# Binding the strand edge of a fungal thioredoxin domain

The edge of a β-sheet poses a double chemical problem. Its backbone needs hydrogen-bond partners in the right orientation, while the greasy and charged side chains around it each need suitable company. Here the edge belongs to a thioredoxin domain-containing protein from Agaricomycetes, and the partner is an 83-residue minibinder. Every structure and outcome below is computed, and none is measured.

The target: MLGPVCVGSDLPIKVPVKEEAPDQEFKFETLTGKNVIIGVPGAFTGTCTRQIPGYVELYEKFKEKGVKDIYVVAVNDVFVMKAWKDSFGPNAAPLRFIADDKGAFTGALGLLFDASARLGSPRSKRHVLITQDTTVEQVIVEQVASELTVTAADKVLAFV

The starting binder: QELTLEAIREAFEEAAKFFENGSAEIHELEDGTYELYLYARDEDDDDDDYDYPIIQGRNTPEFLKALYELAKGLYEEYKRRKQ

This is the structural model for those sequences.
């Protein structure tokens, strides 16, 4: 299926991504429970000061609503993603920052867009997936990748 | 019973009217999935994707309530931006 992800899709569970270090491969194949997967165009972008801090601040509220884990995924290398996570301070420790360094995970979701002019390569549209296990239950996508509206933490909290 | 798709669409339409050609559509698919399309911009951007719904979810009372709350929040946000 080549179309964008929809409700009922399975995550691309066999596509490897990286977390924390280049030799730490991760796959979503063992995901269980209710999860929030946030895709962003790039670490350290201006919009990040508006989006990710809200998820840090509201983390306990997400947990109270049954969210098991919150993932932040970008088409960046793992060194950039690690540095970006650290930039939010120790309260961001529970969030899982994932490097989709080849863009293959985001590409399999059908959520890449051509960000060459601003960011030098294809990047992820700004989106949020809410899953049960590996099944996508809700899809939230910003119409303009540089905007922060429907994917803001306080907005997404209503949907979990 | 309490919220209808039309009431929700109208709430999104009201938020979209802060934009010159703003509009909203909600579709219910045969499998019970709701799709929301929202057209809320004054100018085209090269990375716009109007062919994709901004929100998809299953038709549950909780999802419908969340959609309605989102529409109300977007209305206030767009109102603030246009002041």
């Amino acid at each position: 299926m080549l179309g964008p992800v929809c409700v009922g899709s399975d995550l691309p569970i066999k596509v490897p991504v990286k977390e924390e270090a280049p030799d730490q491969e991760f796959k979503f194949e063992t995901l269980t429970g209710k999860n929030v997967i946030i895709g962003v165009p790039g670490a350290f972008t201006g919009t990040c000061t508006r989006q990710i801090p809200g998820y840090v601040e509201l983390y306990e509220k997400f947990k109270e609503k049954g969210v098991k884990d919150i993932y932040v995924v970008a088409v960046n290398d793992v060194f950039v993603m690690k540095a970006w996570k650290d930039s939010f301070g120790p309260n961001a420790a529970p969030l899982r920052f994932i490097a989709d360094d080849k863009g293959a995970f985001t590409g399999a979701l059908g959520l890449l867009f051509d960000a060459s002019a601003r960011l030098g390569s294809p990047r992820s549209k700004r989106h949020v997936l809410i899953t049960q296990d590996t099944t996508v239950e809700q899809v939230i996508v910003e119409q303009v990748a540089s905007e922060l509206t429907v994917t803001a933490a306080d907005k997404v909290l209503a949907f979990v | 019973q309490e919220l209808t798709l039309e009431a929700i669409r109208e709430a999104f339409e009201e938020a979209a009217k802060f934009f010159e050609n703003g509009s909203a559509e909600i579709h219910e698919l045969e499998d019970g999935t709701y799709e929301l399309y929202l057209y809320a911009r004054d100018e085209d951007d090269d990375d716009d994707d109007y062919d994709y719904p901004i929100i998809q979810g299953r038709n549950t009372p909780e999802f419908l309530k969340a959609l309605y709350e989102l529409a109300k929040g977007l209305y206030e946000e767009y109102k603030r931006r246009k002041q």

The binder's third strand pairs with the target's V139 and V141. The preceding loop lies near the target's Q143, and the binder's second helix covers the target's A158 and F159. Each step mutates the incumbent, the best design so far. Mutations always refer to the binder.

## The paired strand and its loop

Step 1 combines D48E in the loop with Q56W in the strand, for a large predicted loss. E48 gives up the aspartate's contact with target V144. W56 keeps the backbone bond to target V139, but its bulky ring lies against C6 and V7 instead of C6 and V139. Either mutation could be responsible.

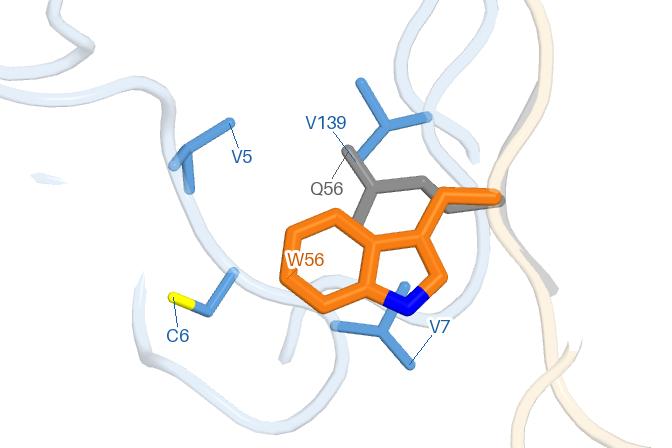
Q56W near target C6, V7 and V139, with the old side chain gray, the new one orange and target residues blue. Each close-up shows one of several predicted models, with close polar atoms joined by dashes; some don't hold up in repeat predictions, and the text doesn't count them.

Step 2, D47F in the loop, is neutral in silico, so the incumbent stays. The aspartate rests against target F113, seemingly a natural partner for an aromatic ring, yet the phenylalanine only grazes Q143.

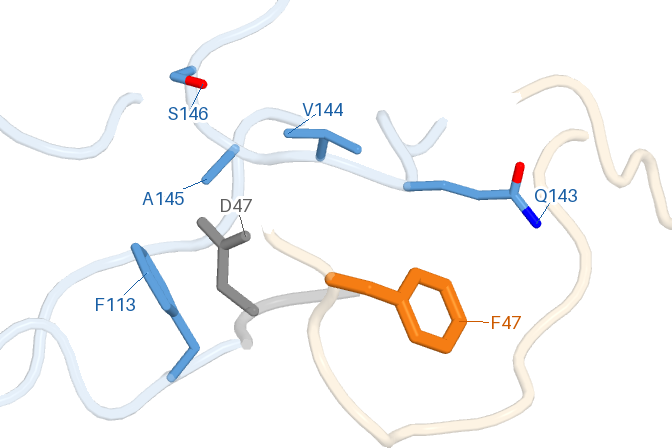
D47F with target F113, Q143 and V144.

Step 3 pairs Y50D in the loop with K82R in the helix and brings no predicted change. The tyrosine's contact with target Q143 dwindles, while binder A40 gains a backbone bond to that residue, perhaps compensating. Neither lysine nor arginine at 82 engages the target steadily. Both mutations are dropped.

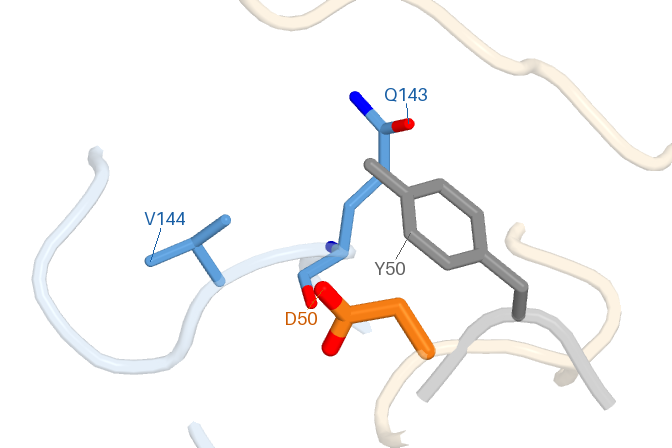
Y50D beside target Q143 and V144.

With Y52R, step 4 performs about like the incumbent in silico and is not kept. This loop tyrosine touches target P4 and V141 and hydrogen-bonds to the V5 backbone. Arginine retains only V141, which suggests the ring is dispensable.

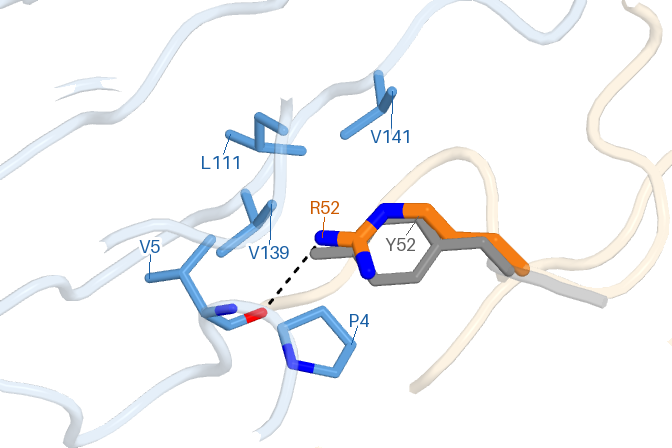
Y52R among target P4, V5 and V141.

Step 5 tries A40L and Q56D, and the predicted effect is strongly negative. Like alanine, leucine at loop position 40 hardly reaches target Q143. D56 preserves the strand pairing but trades target C6 for V7. A charge among valines may be costly to strip of water, though the two mutations cannot be separated.

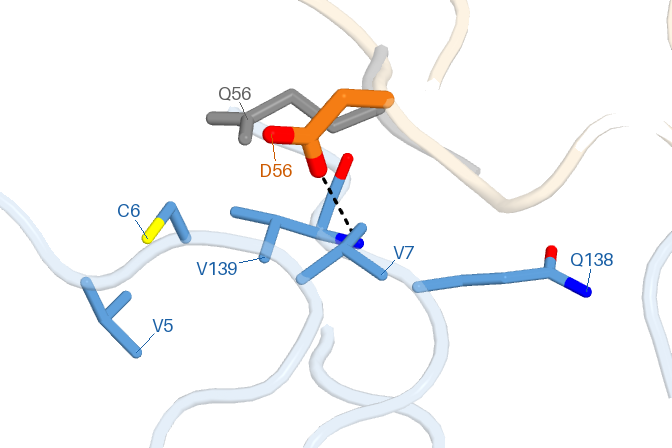
Q56D near target C6, V7 and V139.

## Around the target's C-terminal helix

Step 6 puts F63H and A66V into the binder's helix and underperforms badly in silico. F63 lies against target Q138 and F159, whereas the more polar histidine leaves Q138 and hydrogen-bonds to the A158 and F159 backbone. V66 touches A158 but loses alanine's contact with F159. The whole binder shifts, shedding contacts with target V7 and V141.

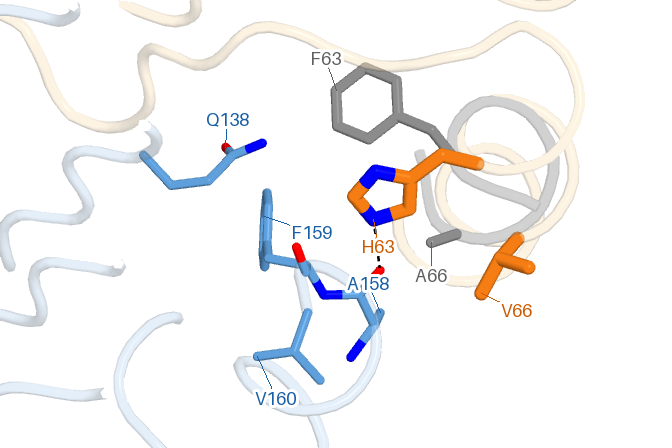
F63H and A66V near target Q138, A158 and F159, with the old binder laid onto the new pose.

Q56S and F63W, in step 7, give a predicted loss. The short serine keeps the backbone bond to target V139 but no longer nestles against C6 or V139. Tryptophan stays on target F159 and hydrogen-bonds to Q138. Thinner packing along the strand is one possible cause, and the larger ring is another.

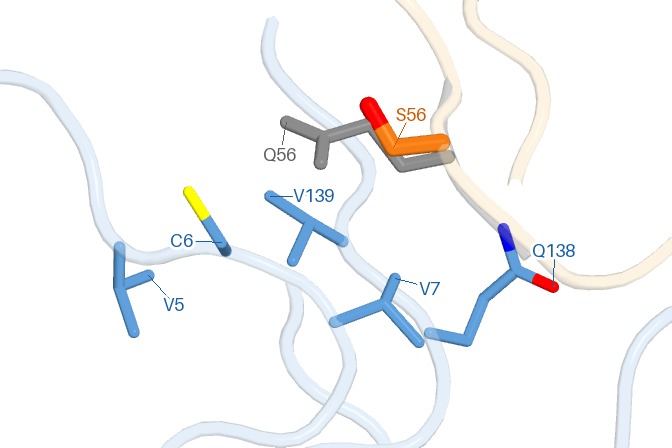
Q56S with target C6, V7 and V139.

In step 8, R58Y in the strand and L70E in the helix have a negative predicted effect. Tyrosine still touches target V7 and E137 but cannot replace arginine's salt bridge to E137. Glutamate stays near target V150 and K155, losing leucine's contact with F159. Both changes plausibly hurt, one removing a charge pair and the other charging an oily patch.

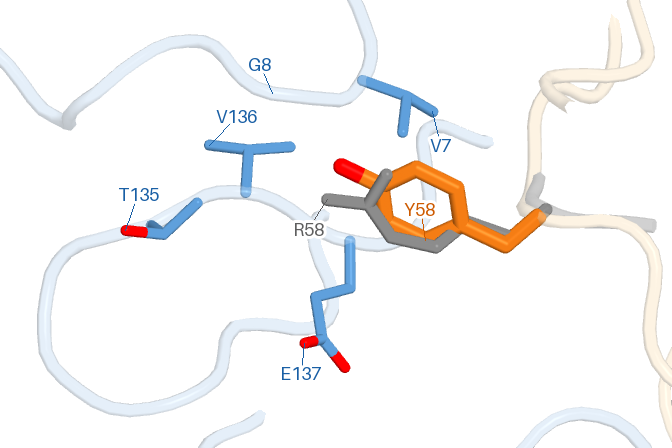
R58Y beside target V7 and E137.

Step 9 tests A66V alone, and the predicted loss is large. Valine touches target A158 and F159 just as alanine does, so the contacts offer no explanation. Its branched side chain may be too wide where the helices meet. This mutation could be enough to account for step 6, leaving histidine's role there open.

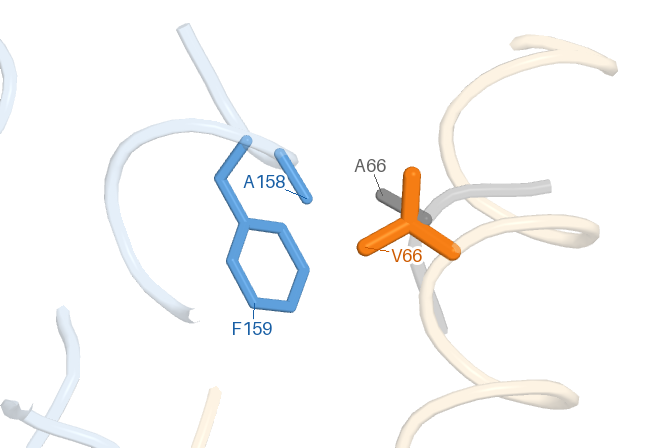
A66V facing target A158 and F159.

## Near Q143 and along the strand

Step 10, Y50Q with R81V, leaves the prediction essentially unchanged, and neither is kept. Loop residue 50 lets go of target Q143, and helix residue 81 loses its salt bridge to target E147. Binder R41 takes over that bridge, which may cushion the change.

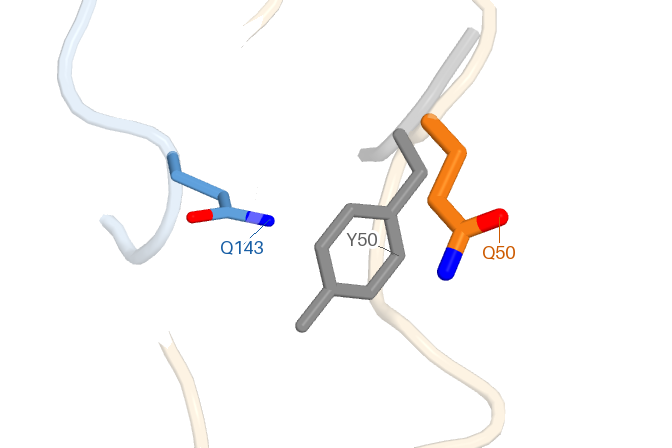
Y50Q near target Q143.

Step 11 introduces D49S and I55V, and the pair outperforms the incumbent in silico. In the loop, serine reaches target Q143, where aspartate has no steady partner. In the strand, valine keeps isoleucine's contact with target F159 and adds I140. Binder L74 also meets target V150. The smaller residues may let the surfaces settle together, though neither earns separate credit. Both are carried forward.

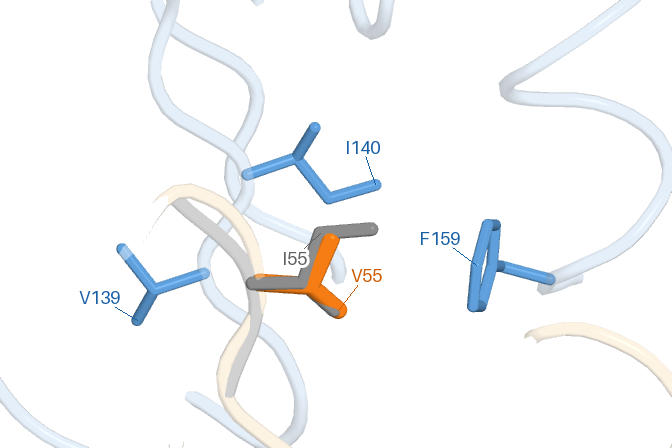
I55V with target I140 and F159.

Next door, step 12 makes I54V, a predicted gain that joins the incumbent. The backbone pairing with target V141 holds, while the side chain exchanges polar Q143 for nonpolar V150. Valine is one carbon smaller and still favors a strand, so it probably offers a better fit at little structural cost.

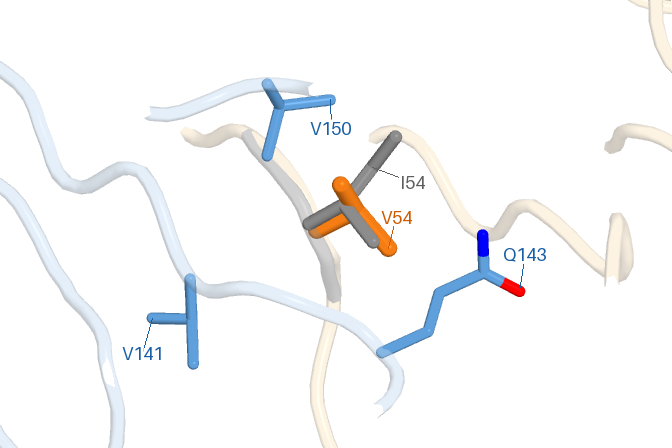
I54V among target V141, Q143 and V150.

## The helix face and the strand's flanks

A66G, in step 13, underperforms in silico. Without alanine's methyl group, this helix position only brushes target A158 and F159, and binder V54 and L74 both lose target V150. Glycine also tends to destabilize helices. Together with the valine result, this suggests a space sized for a methyl group.

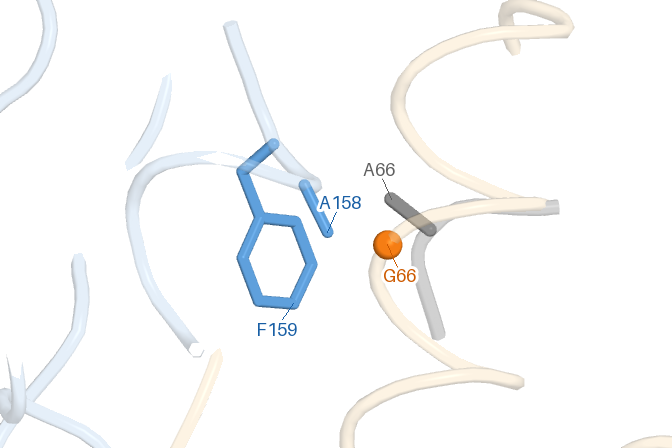
A66G facing target A158 and F159.

For step 14, Y52Q and E77Q, the predicted effect is positive, and both enter the incumbent. By now Y52 rests on target P4 and K125, whereas glutamine hydrogen-bonds to K125 and touches V141. In the helix, E77 has no steady partner, but Q77 lies against target T149 and hydrogen-bonds to K155 and the L148 backbone. An amide can donate hydrogen bonds as well as accept them, which may suit these polar margins. Binder Y50 also gains a backbone pairing with target Q143. Each mutation's share is unknown.

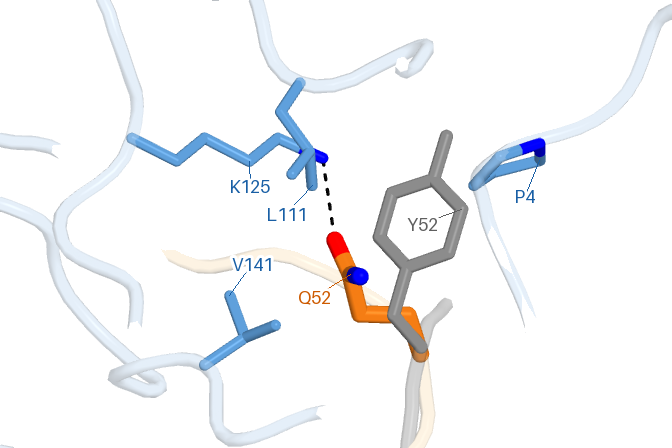
Y52Q near target P4, K125 and V141.

Step 15 combines E30D and G57V, producing a large predicted loss. Loop position 30 has no steady target contact in either form. In the strand, G57 only skims target V7, E137 and Q138, while valine presses against Q138 and F159, and binder V55 loses target I140. Crowding at 57 is the likelier cause, though it is not isolated.

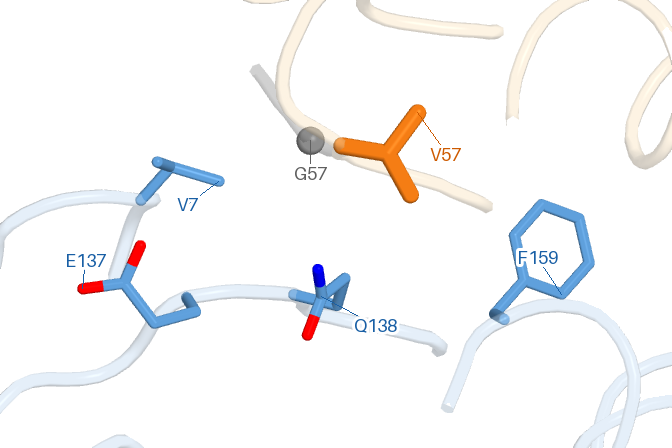
G57V among target E137, Q138 and F159.

## What this target wants

The best design carries D49S, Y52Q, I54V, I55V and E77Q. It far outperforms the start in silico, and its interface is predicted with confidence.

Its sequence: QELTLEAIREAFEEAAKFFENGSAEIHELEDGTYELYLYARDEDDDDDSYDQPVVQGRNTPEFLKALYELAKGLYEQYKRRKQ

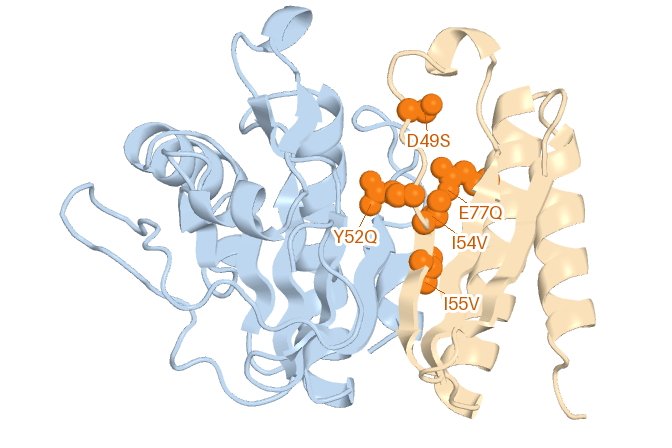
The final complex, with the target pale blue, the binder pale orange and side chains that differ from the start as orange spheres.

The predictions favor a compact strand whose positions 54 and 56 pair with the target's V141 and V139. Valine suits 54, against target V150, and appears to suit 55, against I140 and F159. Q56, G57 and the R58 salt bridge to target E137 look worth keeping, although their replacements were tested only alongside other mutations.

On the helix, the favored arrangement surrounds target F159 with nonpolar F63, A66, L67 and L70. The clearest preference is for alanine at 66, where both valine and glycine underperform. At the margins, glutamines at 52 and 77 are favored as a pair, reaching target K125 and K155, while loop positions 47 and 50 appear tolerant in the starting design.

The predictions argue against added bulk at 66 and, less certainly, against bulk at 56 or 57 and negative charge at 56 or 70.